# Side-chain replacements in a minibinder against aryl-sulfate sulfotransferase

The target is aryl-sulfate sulfotransferase from Paracoccaceae.

Target sequence: MLSRPKKRSLTLRKHKTSVTLEEDFWKSFQEIASKQKKGINELASEIDYERGQNCGLASAIRLYILNYFKIQKSNLLQEDNSN

Starting binder sequence: PEELEEKIRDLRDVVRLVKIAVDNFKAFTKEDRELAEELVKALEEGDSEKIREIAEKMLKRYKDKNSRPFRLMKALLKSILLLLEEIKEIEESQ

Backbone model:
Amino acid sequence: MLSRPKKRSLTLRKHKTSVTLEEDFWKSFQEIASKQKKGINELASEIDYERGQNCGLASAIRLYILNYFKIQKSNLLQEDNSN
Amino acid sequence: PEELEEKIRDLRDVVRLVKIAVDNFKAFTKEDRELAEELVKALEEGDSEKIREIAEKMLKRYKDKNSRPFRLMKALLKSILLLLEEIKEIEESQ
Repeated sequence: MLSRPKKRSLTLRKHKTSVTLEEDFWKSFQEIASKQKKGINELASEIDYERGQNCGLASAIRLYILNYFKIQKSNLLQEDNSN
Repeated sequence: PEELEEKIRDLRDVVRLVKIAVDNFKAFTKEDRELAEELVKALEEGDSEKIREIAEKMLKRYKDKNSRPFRLMKALLKSILLLLEEIKEIEESQ
């Protein structure tokens, strides 16, 4: 039995929506919100505003999470080549 | 037909995120990036069997790896397999 992505409810400003996210992505999203001292809905609203019309909200949240953690591990090592 | 197109779009999005992950996390090597490139090519060719084979191969590679890059990658790869099953079911019901 594979762990299925689960529907997660969000409130963006004044309307309700949902995103289907895998458990590890959802847990990571909650962790980021906690570290930034923001509510989940506040962080999701910021991502929704910044994504524009380029992709769906679930994809934008996944991308945000990936980018958040890559800076801590990959970008520091890649800067050696730019100097 | 709209449901099928939505699932195919979702599949494309998840495959793109796999490519982004291997290109941007230090944890992944050149071999991982090559597998992700093969996955993108298989998607572009509409080769569902090849997509499944590559996703399963990658899951096997990461079976015992549990750091965050690998946990997120495995989640994406499992989503690909589920989407492929859903697409197949829709196609068989039409």

All structures and outcomes here are computed predictions, not measurements.

## The helix 4 face and nearby loops

Adding K26L+L72N to the starting binder, the first baseline, should make binding far weaker. Binder L72, in helix 4, rests against target D24 and F25, while loop residue K26 only grazes target K73. The variant cannot be placed reliably on the target. Losing a hydrophobic partner for the target's F25 ring is a plausible cause, although this step does not separate the replacements.

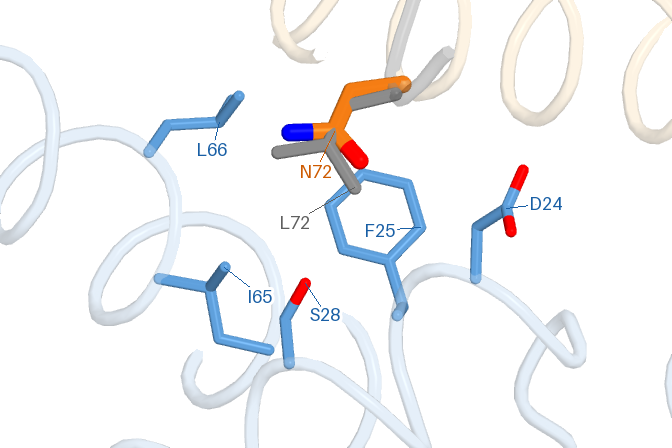
L72N beside target D24, F25 and L66, with the old side chain gray, the new one orange and target residues blue. These views use one predicted model apiece and draw its polar contacts as dashes; the discussion ignores those that don't recur across predictions.

Modelling S79R+L82Y suggests essentially unchanged binding. In helix 4, arginine trades the serine's hydrogen bond to target E22 for packing, and brings its positive charge close to target R62. Tyrosine keeps the leucine's contacts with target R4 and P5 but loses L2. Neither replacement is kept.

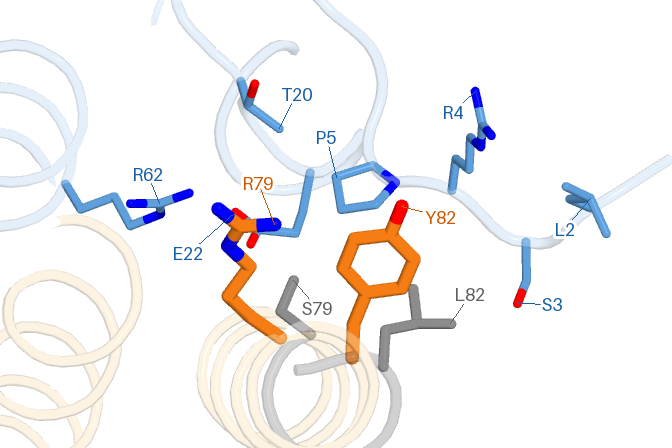
S79R+L82Y with target L2, R4, P5, E22 and R62.

If N66D is made, predicted binding stays put. Neither side chain at this loop position engages the target consistently, so the added charge probably has little to act on. The baseline stands.

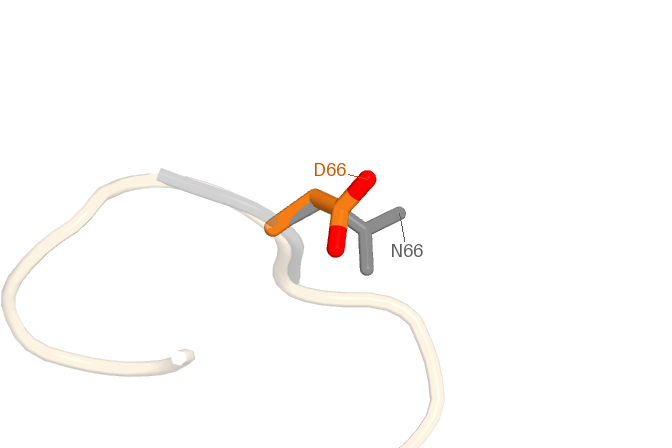
N66D, with no target residue near enough to be drawn.

## Helix 1 and contacts across the interface

Upon I20L+F25L, the binder is predicted to lose much of its affinity, and the pair is discarded. Position 20, in helix 1, loses its hold on target L63. Loop position 25 leaves target L66 and F69 for K70, and the binder shifts on the target. Both replacements are hydrophobic, which suggests that this patch also depends on side-chain shape.

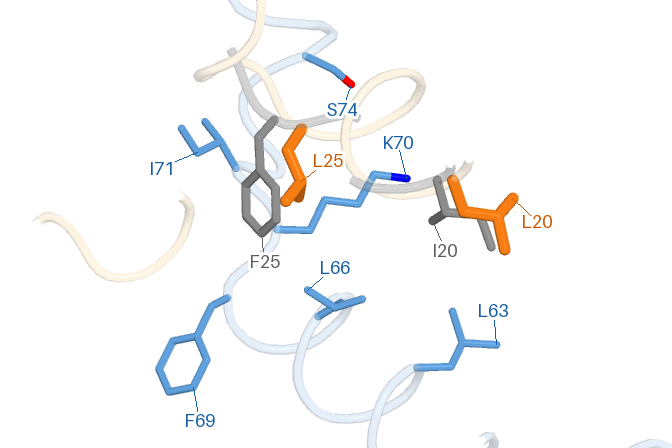
I20L+F25L with target L63, L66, F69 and K70.

For P1N+A21M, computed binding stays about level, and the baseline is retained. Binder position 1 has no lasting target contact either way, while M21 reaches target L66, which alanine did not. Elsewhere, binder K26 gains packing against target I71 and binder R71 loses it against target D24, so gains and losses may cancel.

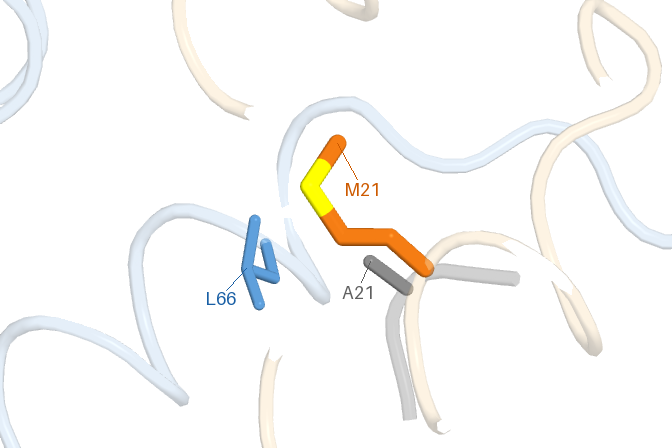
A21M beside target L66.

If D13I+R68K is made, binding is likely to be far poorer. In helix 4, K68 preserves the arginine's hydrogen bond to target S28, salt bridge with E31 and contact with F69. In helix 1, isoleucine cannot reproduce the aspartate's hydrogen bond to target S59, and lies against C55 in a shifted complex. This points to position 13 without isolating it, and both replacements are dropped.

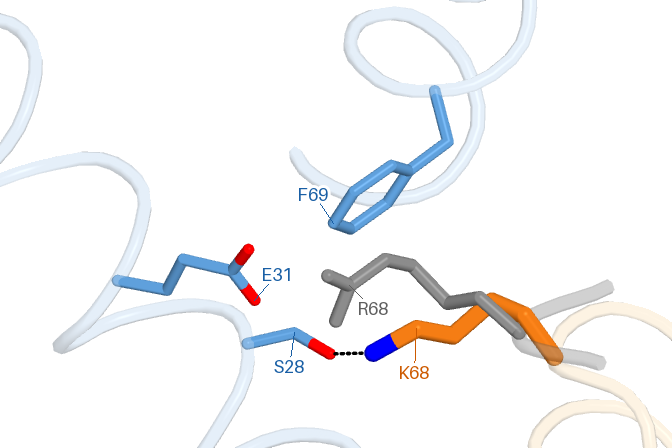
R68K with target S28, E31 and F69.

Adding I20F+L82F should make binding tighter. Where I20 touched only target L63, the broader ring of F20 spans L63, L66 and N67. F82 lies along the target's N-terminal loop, exchanging L2 for S3 while keeping R4 and P5. Aromatic coverage seems to outweigh the lost packing of binder R71 against target D24, though neither ring can be credited alone. The pair enters the baseline.

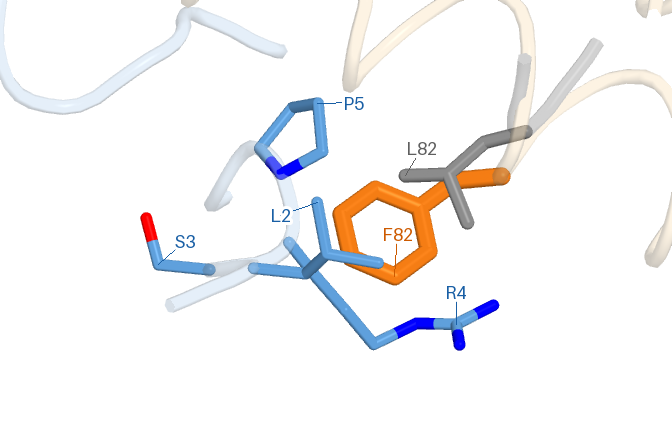
L82F with target L2, S3, R4 and P5.

## The centre and edges of the interface

Modelling L72V+E86Q suggests far poorer binding, and the baseline is unchanged. Binder L72 now contacts target D24, F25 and L66, while E86, further along helix 4, forms a salt bridge with target R4. The variant has no dependable bound arrangement. Valine's shorter reach, glutamine's lack of charge, or both could be responsible.

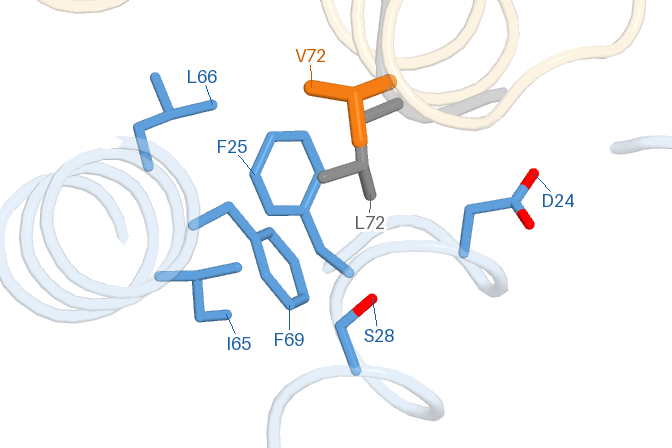
L72V with target D24, F25, L66 and F69.

If D64A+F70R is made, predicted binding holds steady. Neither binder position, 64 in a loop or 70 in helix 4, has a stable target contact before or after. Binder N24 gains a hydrogen bond to target K70, and binder E85 a salt bridge with target R4, without evident benefit. The step is not carried forward.

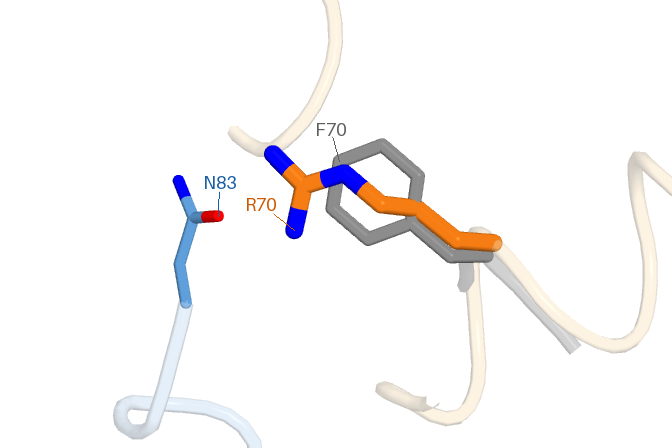
F70R with target N83.

Upon N24D+F82Y, the modelled binder loses affinity. D24, in binder helix 1, leans on target K70 as asparagine did, gaining no salt bridge. Y82 keeps target R4 but loses S3 and P5, and the bridge from binder E86 to R4 disappears. The added hydroxyl may fit this loop less well than a bare ring, though N24D could contribute. Both are set aside.

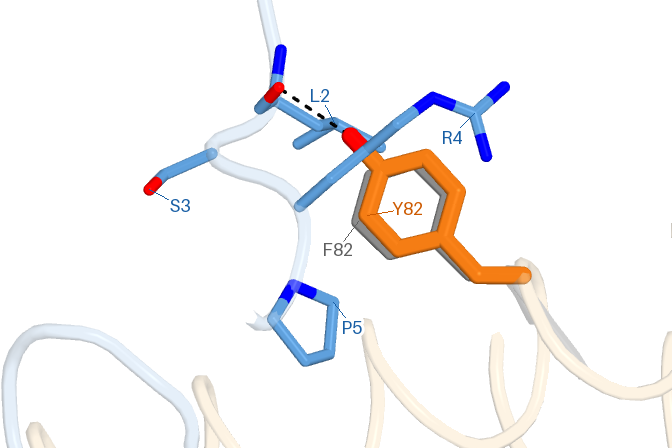
F82Y with target L2, S3, R4 and P5.

For F20K+D64S, predicted binding goes down, so the baseline stays. Lysine merely brushes target L63, where phenylalanine covered L63, L66 and N67. Binder position 64 still has no consistent partner, so the likelier cause is a flexible, charged chain replacing a ring on a largely hydrophobic surface.

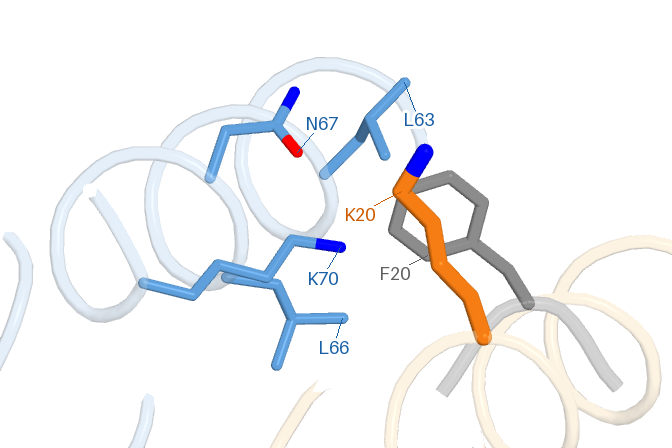
F20K with target L63, L66, N67 and K70.

## The target's N-terminal loop and the surface around its F25

If K78Q is made, binding is likely to be better. Lysine at this helix 4 position has no persistent contact, whereas glutamine settles against target L2. A neutral side chain may sit more comfortably beside that leucine. This step isolates the replacement, which joins the baseline.

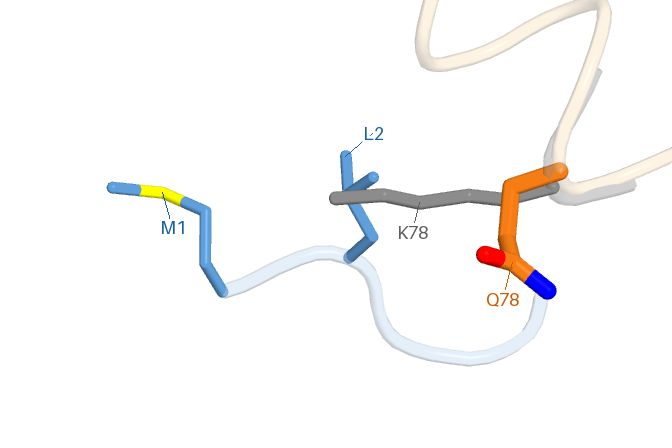
K78Q with target M1 and L2.

Adding L72R should make binding far weaker. Arginine keeps target F25 and L66, reaches F69, forms a salt bridge with D24 and hydrogen-bonds to S28. Binder helix 1, however, loses contacts: D13 with target S59, L17 with L66 and F20 with N67, although L17 now touches S59. Accommodating the bulky guanidinium group apparently disturbs the wider interface, and leucine is retained.

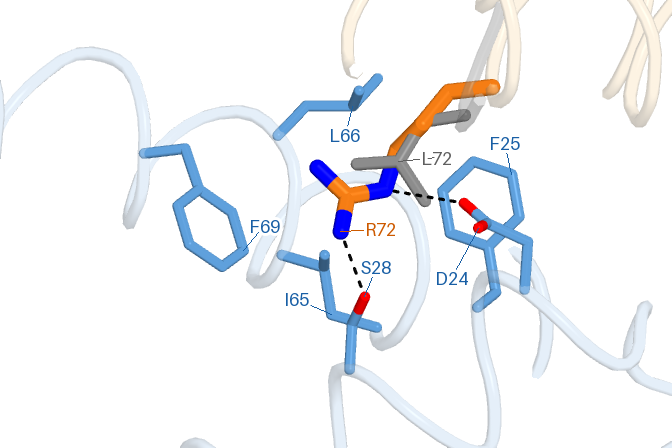
L72R with target D24, F25, S28, L66 and F69.

Modelling V14H+E86D suggests better binding, and the pair is carried into the baseline. In helix 1, histidine makes a hydrogen bond to target E22, where valine had no regular contact. The shorter D86 preserves the salt bridge with target R4. The new hydrogen bond is an attractive explanation, but the replacements are not tested separately.

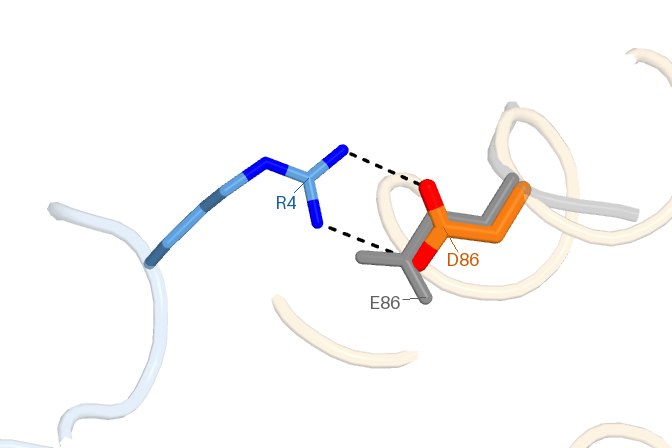
E86D beside target R4.

If L72P+F82Q is made, predicted binding falls. P72 keeps target F25 and L66 and exchanges D24 for F69, while Q82 keeps target R4 but loses S3. Binder N24 gains a hydrogen bond to target K70. However, binder R68 loses its bond to target S28, and binder F25 and R71 lose packing against target L66 and D24, respectively. Proline may distort helix 4, and glutamine offers less hydrophobic surface. Neither is kept.

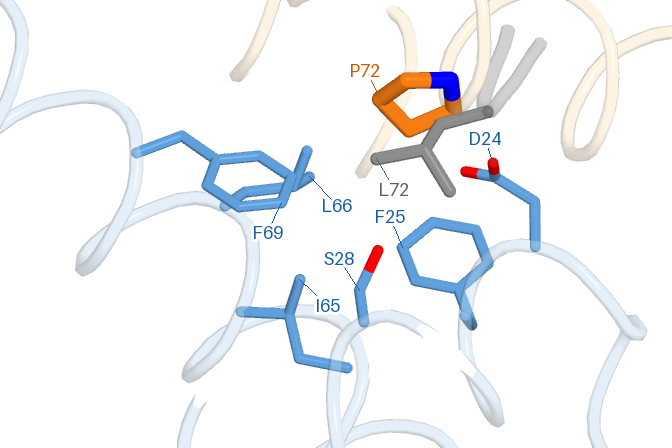
L72P with target D24, F25, L66 and F69.

Upon D13E+L72K, the binder is predicted to roughly retain its affinity, leaving the baseline in place. E13 maintains the hydrogen bond and packing with target S59. K72 preserves the leucine's contacts with target D24, F25 and L66, adding a salt bridge to D24 and a hydrogen bond to S28. These gains may be offset as binder F20 loses target N67, R68 its bond to S28, and R71 its packing against D24. Lysine's slimmer chain perhaps imitates leucine better than arginine does, although D13E may also help.

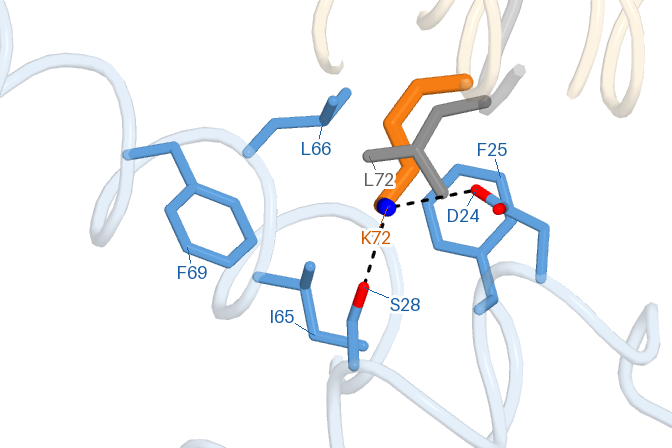
L72K with target D24, F25, S28 and L66.

## The interface as a whole

The best design carries V14H+I20F+K78Q+L82F+E86D. It is predicted to bind far better than the starting binder, with a confidently modelled interface.

Final binder sequence: PEELEEKIRDLRDHVRLVKFAVDNFKAFTKEDRELAEELVKALEEGDSEKIREIAEKMLKRYKDKNSRPFRLMKALLQSILFLLEDIKEIEESQ

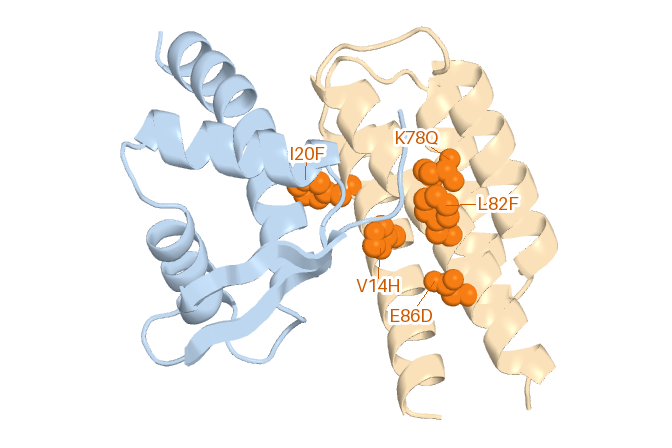
The final complex, with the target pale blue, the binder pale orange and side chains that differ from the start as orange spheres.

Along binder helix 1 and the following loop, the predictions favor hydrophobic coverage of target L63, L66 and F69, supplied by L17 and the rings of F20 and F25. Beside these, they favor an acidic hydrogen-bond partner at position 13 for target S59, and histidine at 14 for target E22.

Along helix 4, they favor leucine at 72 against target F25 and L66, flanked by basic R68 and R71 facing target E31 and D24. The target's N-terminal loop is best matched by neutral Q78, aromatic F82 and an acid at 86 for its R4.

The clearest replacement to avoid is L72R, whose extra local bonds come with losses elsewhere. On the less certain evidence of paired replacements, the predictions also disfavor asparagine, valine or proline at 72, isoleucine at 13, leucine or lysine at 20, leucine at 25, tyrosine or glutamine in place of F82, and removal of the charge at 86.